# Mutating a minibinder against a RICIN domain-containing protein

The target was a RICIN domain-containing protein from Streptosporangiaceae, and the starting design was a 63-residue helical minibinder.

Target sequence: MTHAFRRRAAAAALALVAAFSTQVLAEATTAGASSVGAARLAEAPGERRNIILWNIRSRRCVNGPGTDGGNVLLLRCNSGWGHDRWDLVKVKDGAGNDVPHQYVVVNTATKACLEIGGWSTADGATAMTYGCHQGTNQKWHLVARNDGYYEFWNVATKKCLDARFVEEWTDIYQWRCHQGGEQLWWIGV

Starting binder: MEEIDFEKMSAEEIIATISALLDAGHPDIDAYRDAGLDVLKEHGGSFDEYYNIVILPRKLARR

Computed backbone of the complex, before any changes:
Amino acid sequence: MTHAFRRRAAAAALALVAAFSTQVLAEATTAGASSVGAARLAEAPGERRNIILWNIRSRRCVNGPGTDGGNVLLLRCNSGWGHDRWDLVKVKDGAGNDVPHQYVVVNTATKACLEIGGWSTADGATAMTYGCHQGTNQKWHLVARNDGYYEFWNVATKKCLDARFVEEWTDIYQWRCHQGGEQLWWIGV
Amino acid sequence: MEEIDFEKMSAEEIIATISALLDAGHPDIDAYRDAGLDVLKEHGGSFDEYYNIVILPRKLARR
């Protein structure tokens, strides 16, 4: 090991060892404790700001790219890039009324919207962000579950946001909705 | 072992250094990568540049 980067590497390494265990447990414990009963979460909460989208199976978060059309990626939550925060904005109909349970998912850093590009209906199509528009491929129906987790159903494709793989920097996909852990998301801060 | 001081590097130099260490199969790459990323992120380094230069090519090569 070199002395020159020791200030960063040594501190990061020590913090990573201790923080990995503590960070994961704290996030899961907080989510579990707050969401027992699920009824309040099932009642379409108001718009949410600066939240994370945490996958139960991988225990990682959705991160948006900096560029339109780039794939969203799975990374540890609070990774330090600042791309893992999202705003849930209610969809409005032509009369200006909220469409029940439907949201646009906006990256807080880039202001781009989570979508399925090109309205692809294939299992394995990647999720991405793109400049926000009113297309149904950028609209998500959130299904609140009794266990406090959500399913994110794309309005255009009727498929679910799916963290197919668990490693960091892997793509996130849509897939036939099956309620497996790949498709279950906690909404938190 | 030559010393690397990421604090003295530009964002571009940090990314290139991490890429080179990965290509070389450096035995301490995990520590170097983590240290370099901490500096890069603290100084507002580009998520896309790191992804496109370091991550994406290696994802594509594995396919």

All structures and binding outcomes here were computed, and none was measured.

The binder's third helix made most of the starting contacts. Its F47 sat among target P65, L73, L75, W81, H83 and W169, while its Y50, Y51 and I55 also leaned on target W169. Binder D48 hydrogen-bonded to the target's G66–T67 loop, and binder K59 formed a salt bridge with target D171. From the second helix, binder L37 and K41 rested against target W81.

Each step mutated the best design so far, called the parent.

## Step 1: L37E/Y50F

The modeled complex suggested that L37E/Y50F tightened binding relative to the starting design. Binder L37 had simply lain against target W81. Glutamate kept that contact, hydrogen-bonded to the tryptophan and formed a salt bridge with target R76, polar interactions unavailable to a leucine side chain. Binder F50 still touched target W81 and W169 without its hydroxyl. The pose shifted, and either mutation could have helped. Both were carried forward.

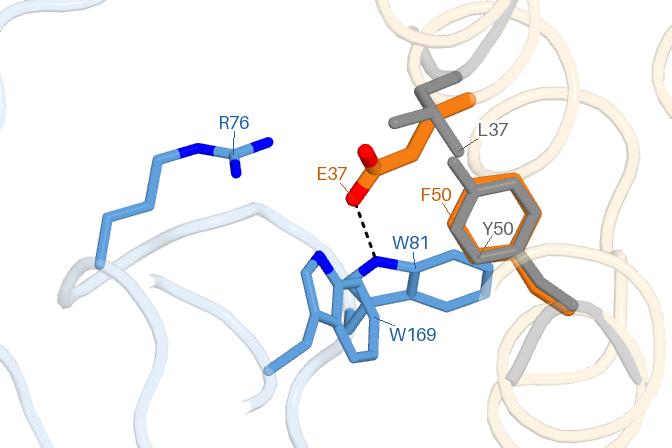
L37E/Y50F beside target R76, W81 and W169, with old side chains gray, new ones orange and target residues blue. Here and below, any dashes link polar atoms that lie close in one sampled model; a bond that most other predictions lack is treated as absent in the text.

## Step 2: A31E/K41A

When it came to A31E/K41A, predicted binding got much better. Binder K41 had held a positive charge near target R76. Alanine gave up a hydrogen bond to the backbone of target S79 but stayed against target G80 and W81, plausibly relieving repulsion. Binder position 31 lost its contact with target F5. As the binder resettled, its R33 paired with target E168 and its D34 reached target R76. This double mutant became the parent.

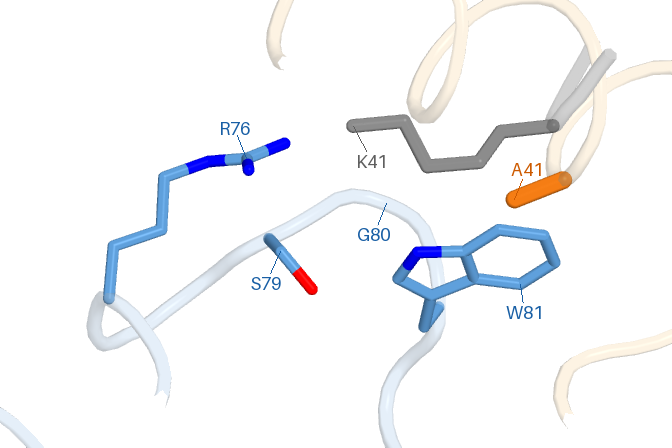
K41A with target R76, S79, G80 and W81.

## Step 3: F47Y/I55Y

The model said F47Y/I55Y strengthened the interface. Binder Y47 occupied much the same pocket as the phenylalanine, gaining target G64 and leaving target L73. Binder Y55 lay on target W169 as isoleucine had, perhaps offering the indole a broader surface. The two contributions could not be separated, and both tyrosines were kept.

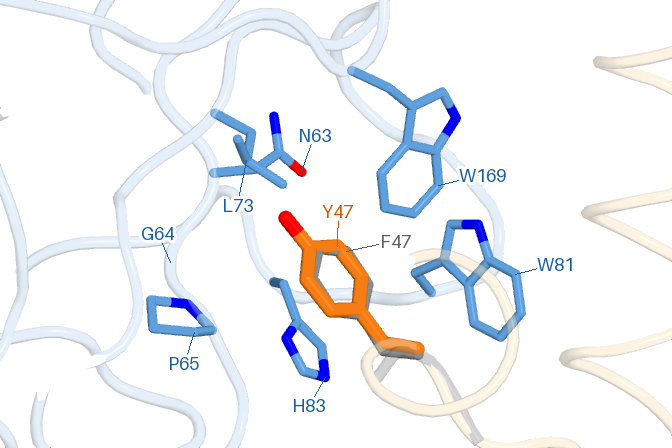
F47Y among target N63, G64, P65, W81, H83 and W169, with the old binder overlaid on the new pose.

## Step 4: R33Q/Y47K

Modeling suggested that R33Q/Y47K greatly loosened binding, leaving no reliable placement for the binder. Glutamine removed the charge that had paired with target E168, while lysine put a charge where a ring had nestled against target P65, W81 and W169. Either change could have been costly, and the parent stayed.

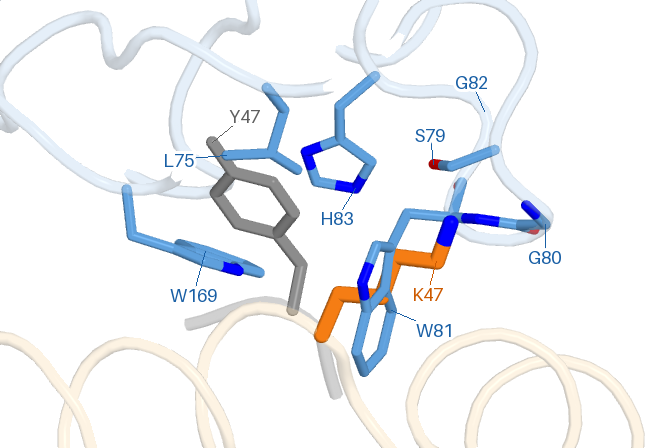
Y47K overlaid on the parent's pose, near target W81, H83 and W169.

## Step 5: D30E/F50Y

With D30E/F50Y, predicted binding got much worse. Binder D30 had only grazed target R60, and the longer glutamate formed a salt bridge there but also approached the negative target E168. Binder Y50 kept target W81 but lost W169, and in the shifted pose binder E37 lost its hydrogen bond to target W81. The new charge pairing apparently could not compensate.

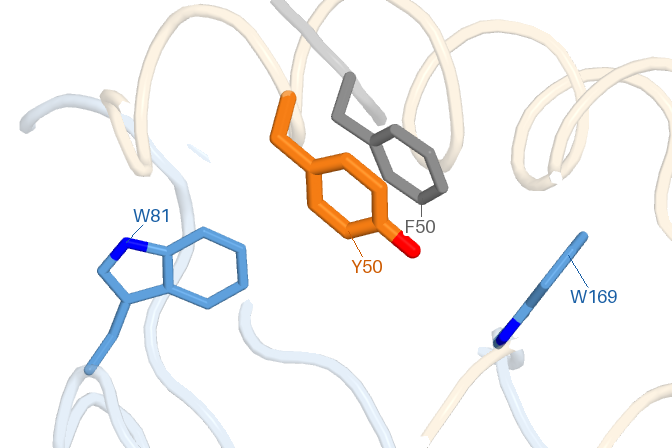
F50Y with target W81 and W169.

## Step 6: D38N/A41L

According to the model, D38N/A41L weakened the interface. Binder D38 had made a salt bridge with target R76 and a hydrogen bond to the backbone of target G80, whereas neutral asparagine merely brushed the arginine. Binder L41 touched target G80 and W81 as alanine had. The lost charge was a plausible cause, although the pose also moved.

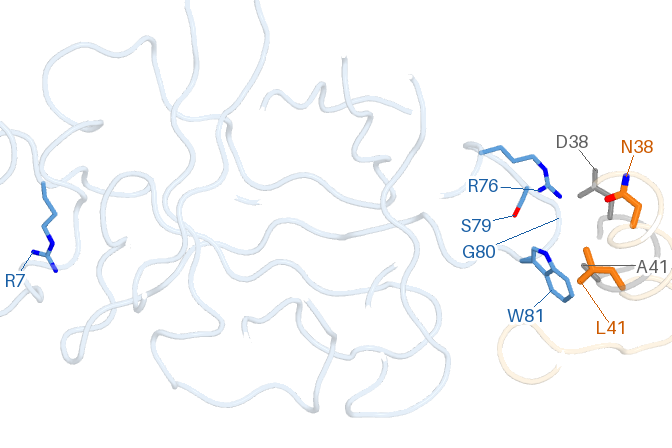
D38N/A41L near target R76, S79, G80 and W81.

## Step 7: E37L/F50Y

The prediction for E37L/F50Y was far looser binding than the parent's, with no dependable pose. This pair reversed step 1. By now binder E37 hydrogen-bonded to both target W81 and W169, which a leucine side chain could not do, and binder F50 lay against the same rings. The later mutations may have relied on this arrangement.

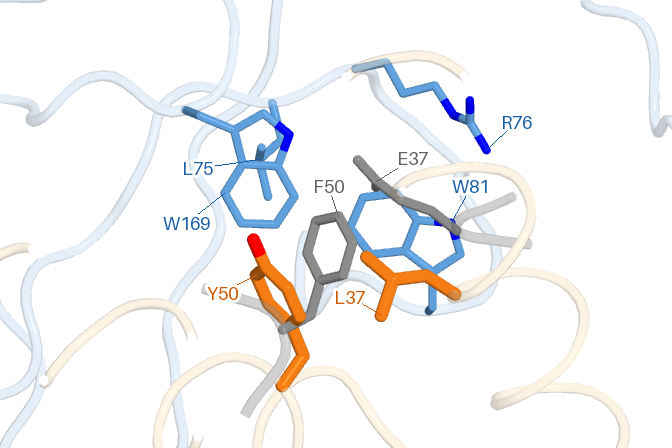
E37L/F50Y with target L75, R76, W81 and W169.

## Step 8: Y32M/A35E

As for Y32M/A35E, computed binding got much worse. Binder position 32 had no lasting target contact before or after. Binder A35 had rested on target R7, but glutamate found no steady partner, and the pose shifted. These small contact changes did not explain so large a loss.

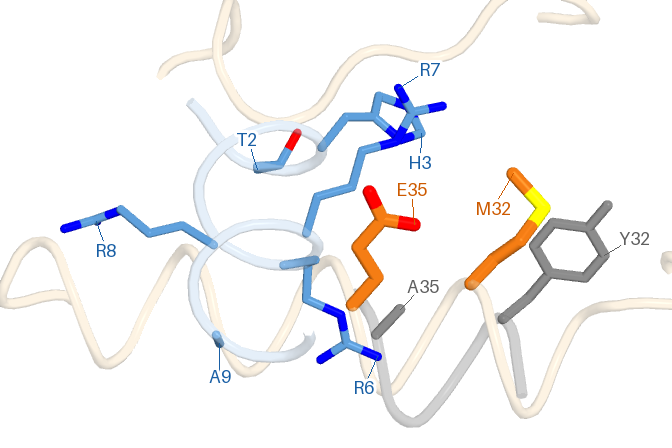
Y32M/A35E near target R6, R7, R8 and A9.

## Step 9: Y47H/Y55I

The model said Y47H/Y55I weakened the interface. Binder H47 gained a hydrogen bond to target N63 but lost contact with target G64 and P65, suggesting that the smaller ring filled the pocket less well. Binder I55 still touched target W169, though without an aromatic face. Neither mutation was kept.

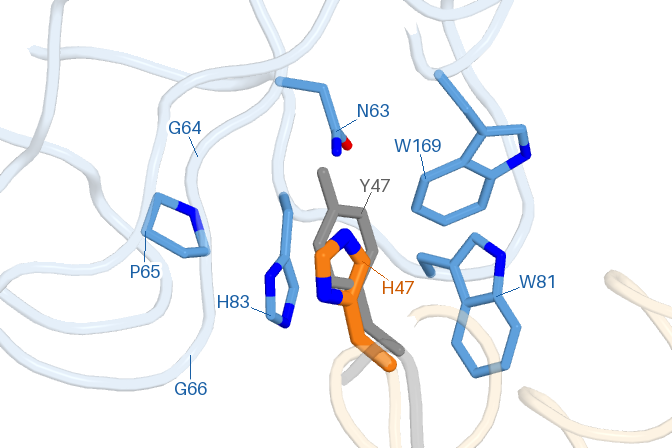
Y47H among target N63, G64, P65, W81, H83 and W169.

## Step 10: A41F/S46E

Modeling suggested that A41F/S46E loosened binding sharply, and the binder could not be placed with confidence. Binder A41 had sat against target G80 and W81, where a rigid phenyl ring may have been too bulky. Binder S46, in a loop, had skimmed target W81, so a charge there may also have been unwelcome.

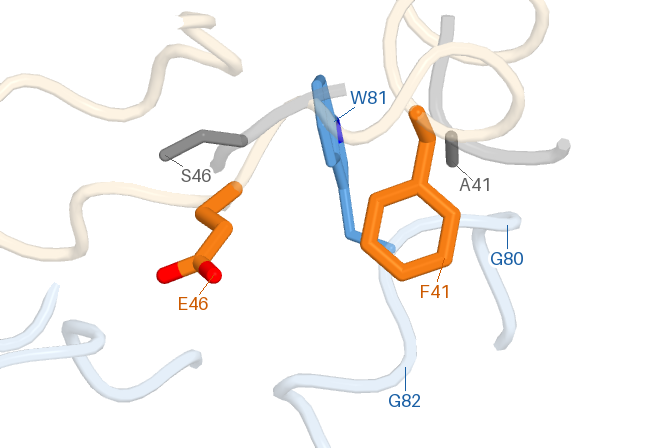
A41F/S46E overlaid on the parent's pose, beside target G80, W81 and G82.

## Step 11: Y32F/L40K

When it came to Y32F/L40K, predicted binding got much worse, and no trustworthy pose emerged. Binder Y32 had lacked a steady target partner, but binder L40 had lain against target W81. Replacing that nonpolar contact with a charged side chain was the more obvious suspect, though it was not tested alone.

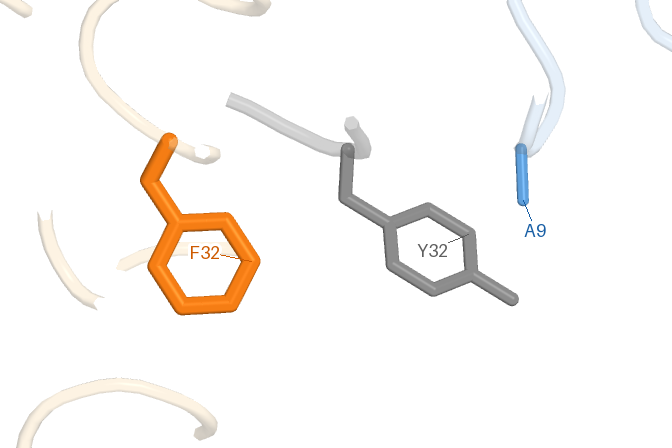
Y32F overlaid on the parent's pose, near target A9.

## Step 12: R33K/E37F

In the model, R33K/E37F severely weakened the interface and left the pose uncertain. Lysine kept the charge of binder R33 but lacked its flat guanidinium group, which may have suited target E168. Phenylalanine added bulk and could not reproduce the hydrogen bonds from binder E37 to target W81 and W169.

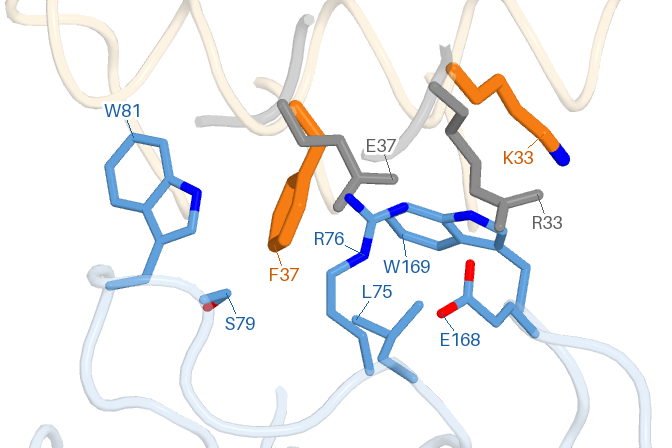
R33K/E37F with target R76, W81, E168 and W169.

## Step 13: V39L/Y47W

The calculation suggested that V39L/Y47W greatly loosened binding, with no convincing complex. Binder V39 had touched target R7, away from the main site, while binder Y47 had been closely surrounded by target residues. Tryptophan preserved aromatic character but may have outgrown that pocket.

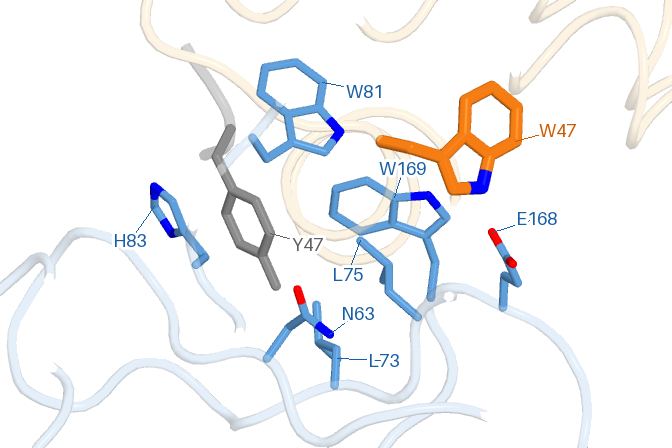
Y47W overlaid on the parent's pose, among target N63, L73, W81, H83 and W169.

## Step 14: D5Q/A35Y

With D5Q/A35Y, predicted binding stayed about where it was. Binder position 5 lost its salt bridge with target R6, and binder position 35 lost its contact with target R7. Those contacts therefore seemed dispensable, making the loss of target R7 an unlikely explanation for step 8. The parent was retained.

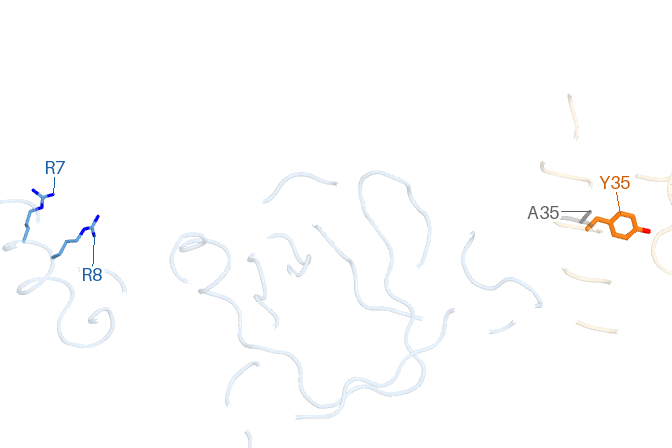
A35Y near target R7 and R8.

## Step 15: E37L/K59Q

The model said E37L/K59Q greatly weakened the interface, and it offered no reliable pose. The pair removed both the carboxylate that bonded to target W81 and W169 and the positive charge that met target D171. As in steps 7 and 12, a hydrophobic replacement for binder E37 accompanied a large loss, but always alongside another mutation.

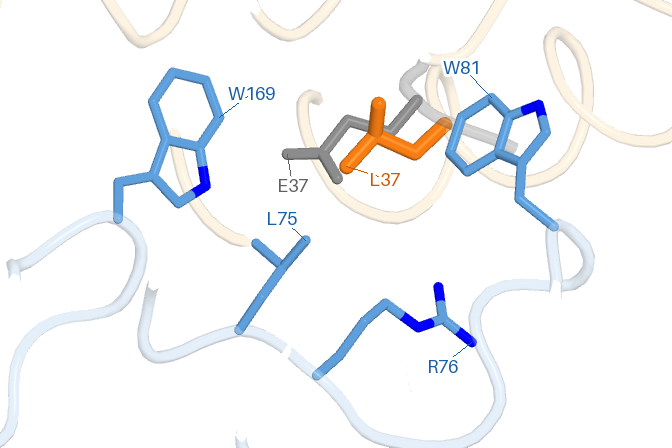
E37L with target L75, R76, W81 and W169.

## Step 16: Y47H/Y55S

Modeling suggested that Y47H/Y55S made binding far looser than the parent's, with the placement unresolved. This variant differed from the one in step 9 only in having serine instead of isoleucine at binder position 55. Its larger loss implied that, at least alongside binder H47, target W169 needed a substantial nonpolar neighbor there.

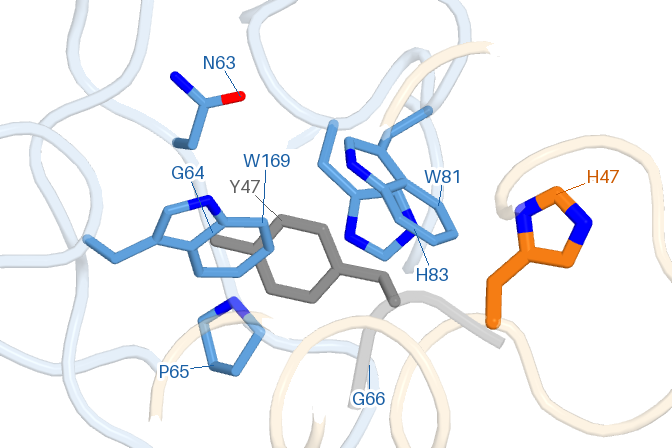
Y47H overlaid on the parent's pose, among target N63, P65, W81, H83 and W169.

## Step 17: A41L/G45V

As for A41L/G45V, predicted binding got better. Binder L41 kept alanine's contacts with target G80 and W81, and binder V45, like the loop glycine before it, only grazed target W81. Elsewhere, binder R33 reached target W169, though it also neared the positive target R76, and binder E37 regained its salt bridge with that arginine. Binder D34 and D38 lost hydrogen bonds, and binder L40 left target W81.

A41L had also appeared in step 6, so the different outcome probably reflected keeping binder D38, adding V45, or both. This variant became the parent.

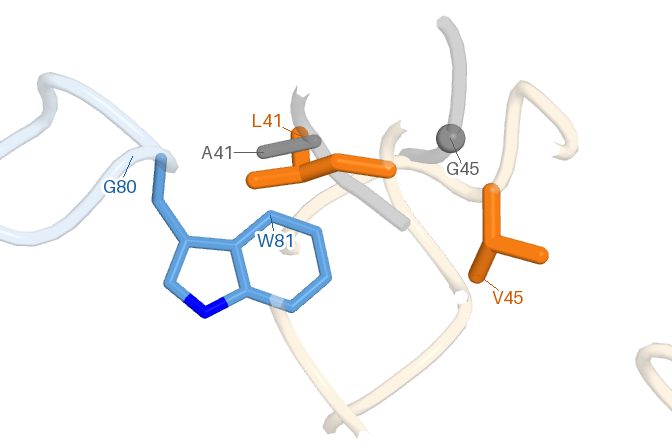
A41L/G45V beside target G80 and W81.

## Step 18: R33S/Y47K

According to the model, R33S/Y47K weakened the interface drastically, leaving no credible pose. Short, neutral serine was unlikely to replace binder R33 against target E168 and W169, and lysine again removed the ring from the pocket. The result echoed step 4, and the parent stood.

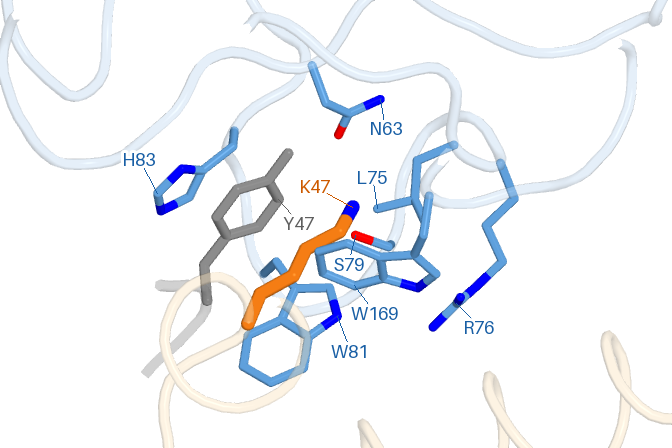
Y47K overlaid on the parent's pose, near target N63, W81, H83 and W169.

## The final design and what the target wants

The best design came from step 17. It carried A31E/L37E/K41L/G45V/F47Y/Y50F/I55Y and was predicted to bind far better than the start, with a confidently modeled interface.

Final binder: MEEIDFEKMSAEEIIATISALLDAGHPDIDEYRDAGEDVLLEHGVSYDEFYNIVYLPRKLARR

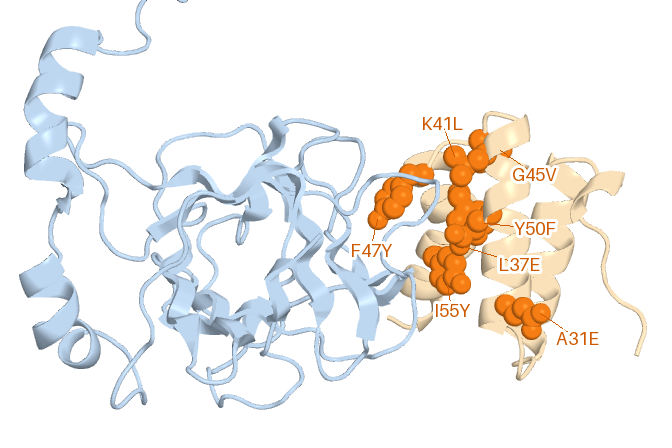
The final complex, with the target pale blue, the binder pale orange and side chains that differ from the start as orange spheres.

The predictions favored aromatic cover for target W81 and W169. That meant tyrosine in the pocket at binder position 47, phenylalanine at 50, and tyrosines at 51 and 55. They also favored glutamate at binder position 37, hydrogen-bonding to both tryptophans, and alanine or leucine at 41.

Around this core, the favored design matched charges: binder D34, E37 and D38 with target R76, binder R33 with target E168, binder D30 with target R60, and binder K59 with target D171. Binder D48 held the target's G66–T67 backbone but, like binder Y51, was never varied.

Because mutations came in pairs, these preferences remain inferences. On the binder, the predictions argued against lysine, histidine or tryptophan at 47, hydrophobic residues at 37, lysine at 40 or 41, phenylalanine at 41, serine at 55, and replacing R33 or D38.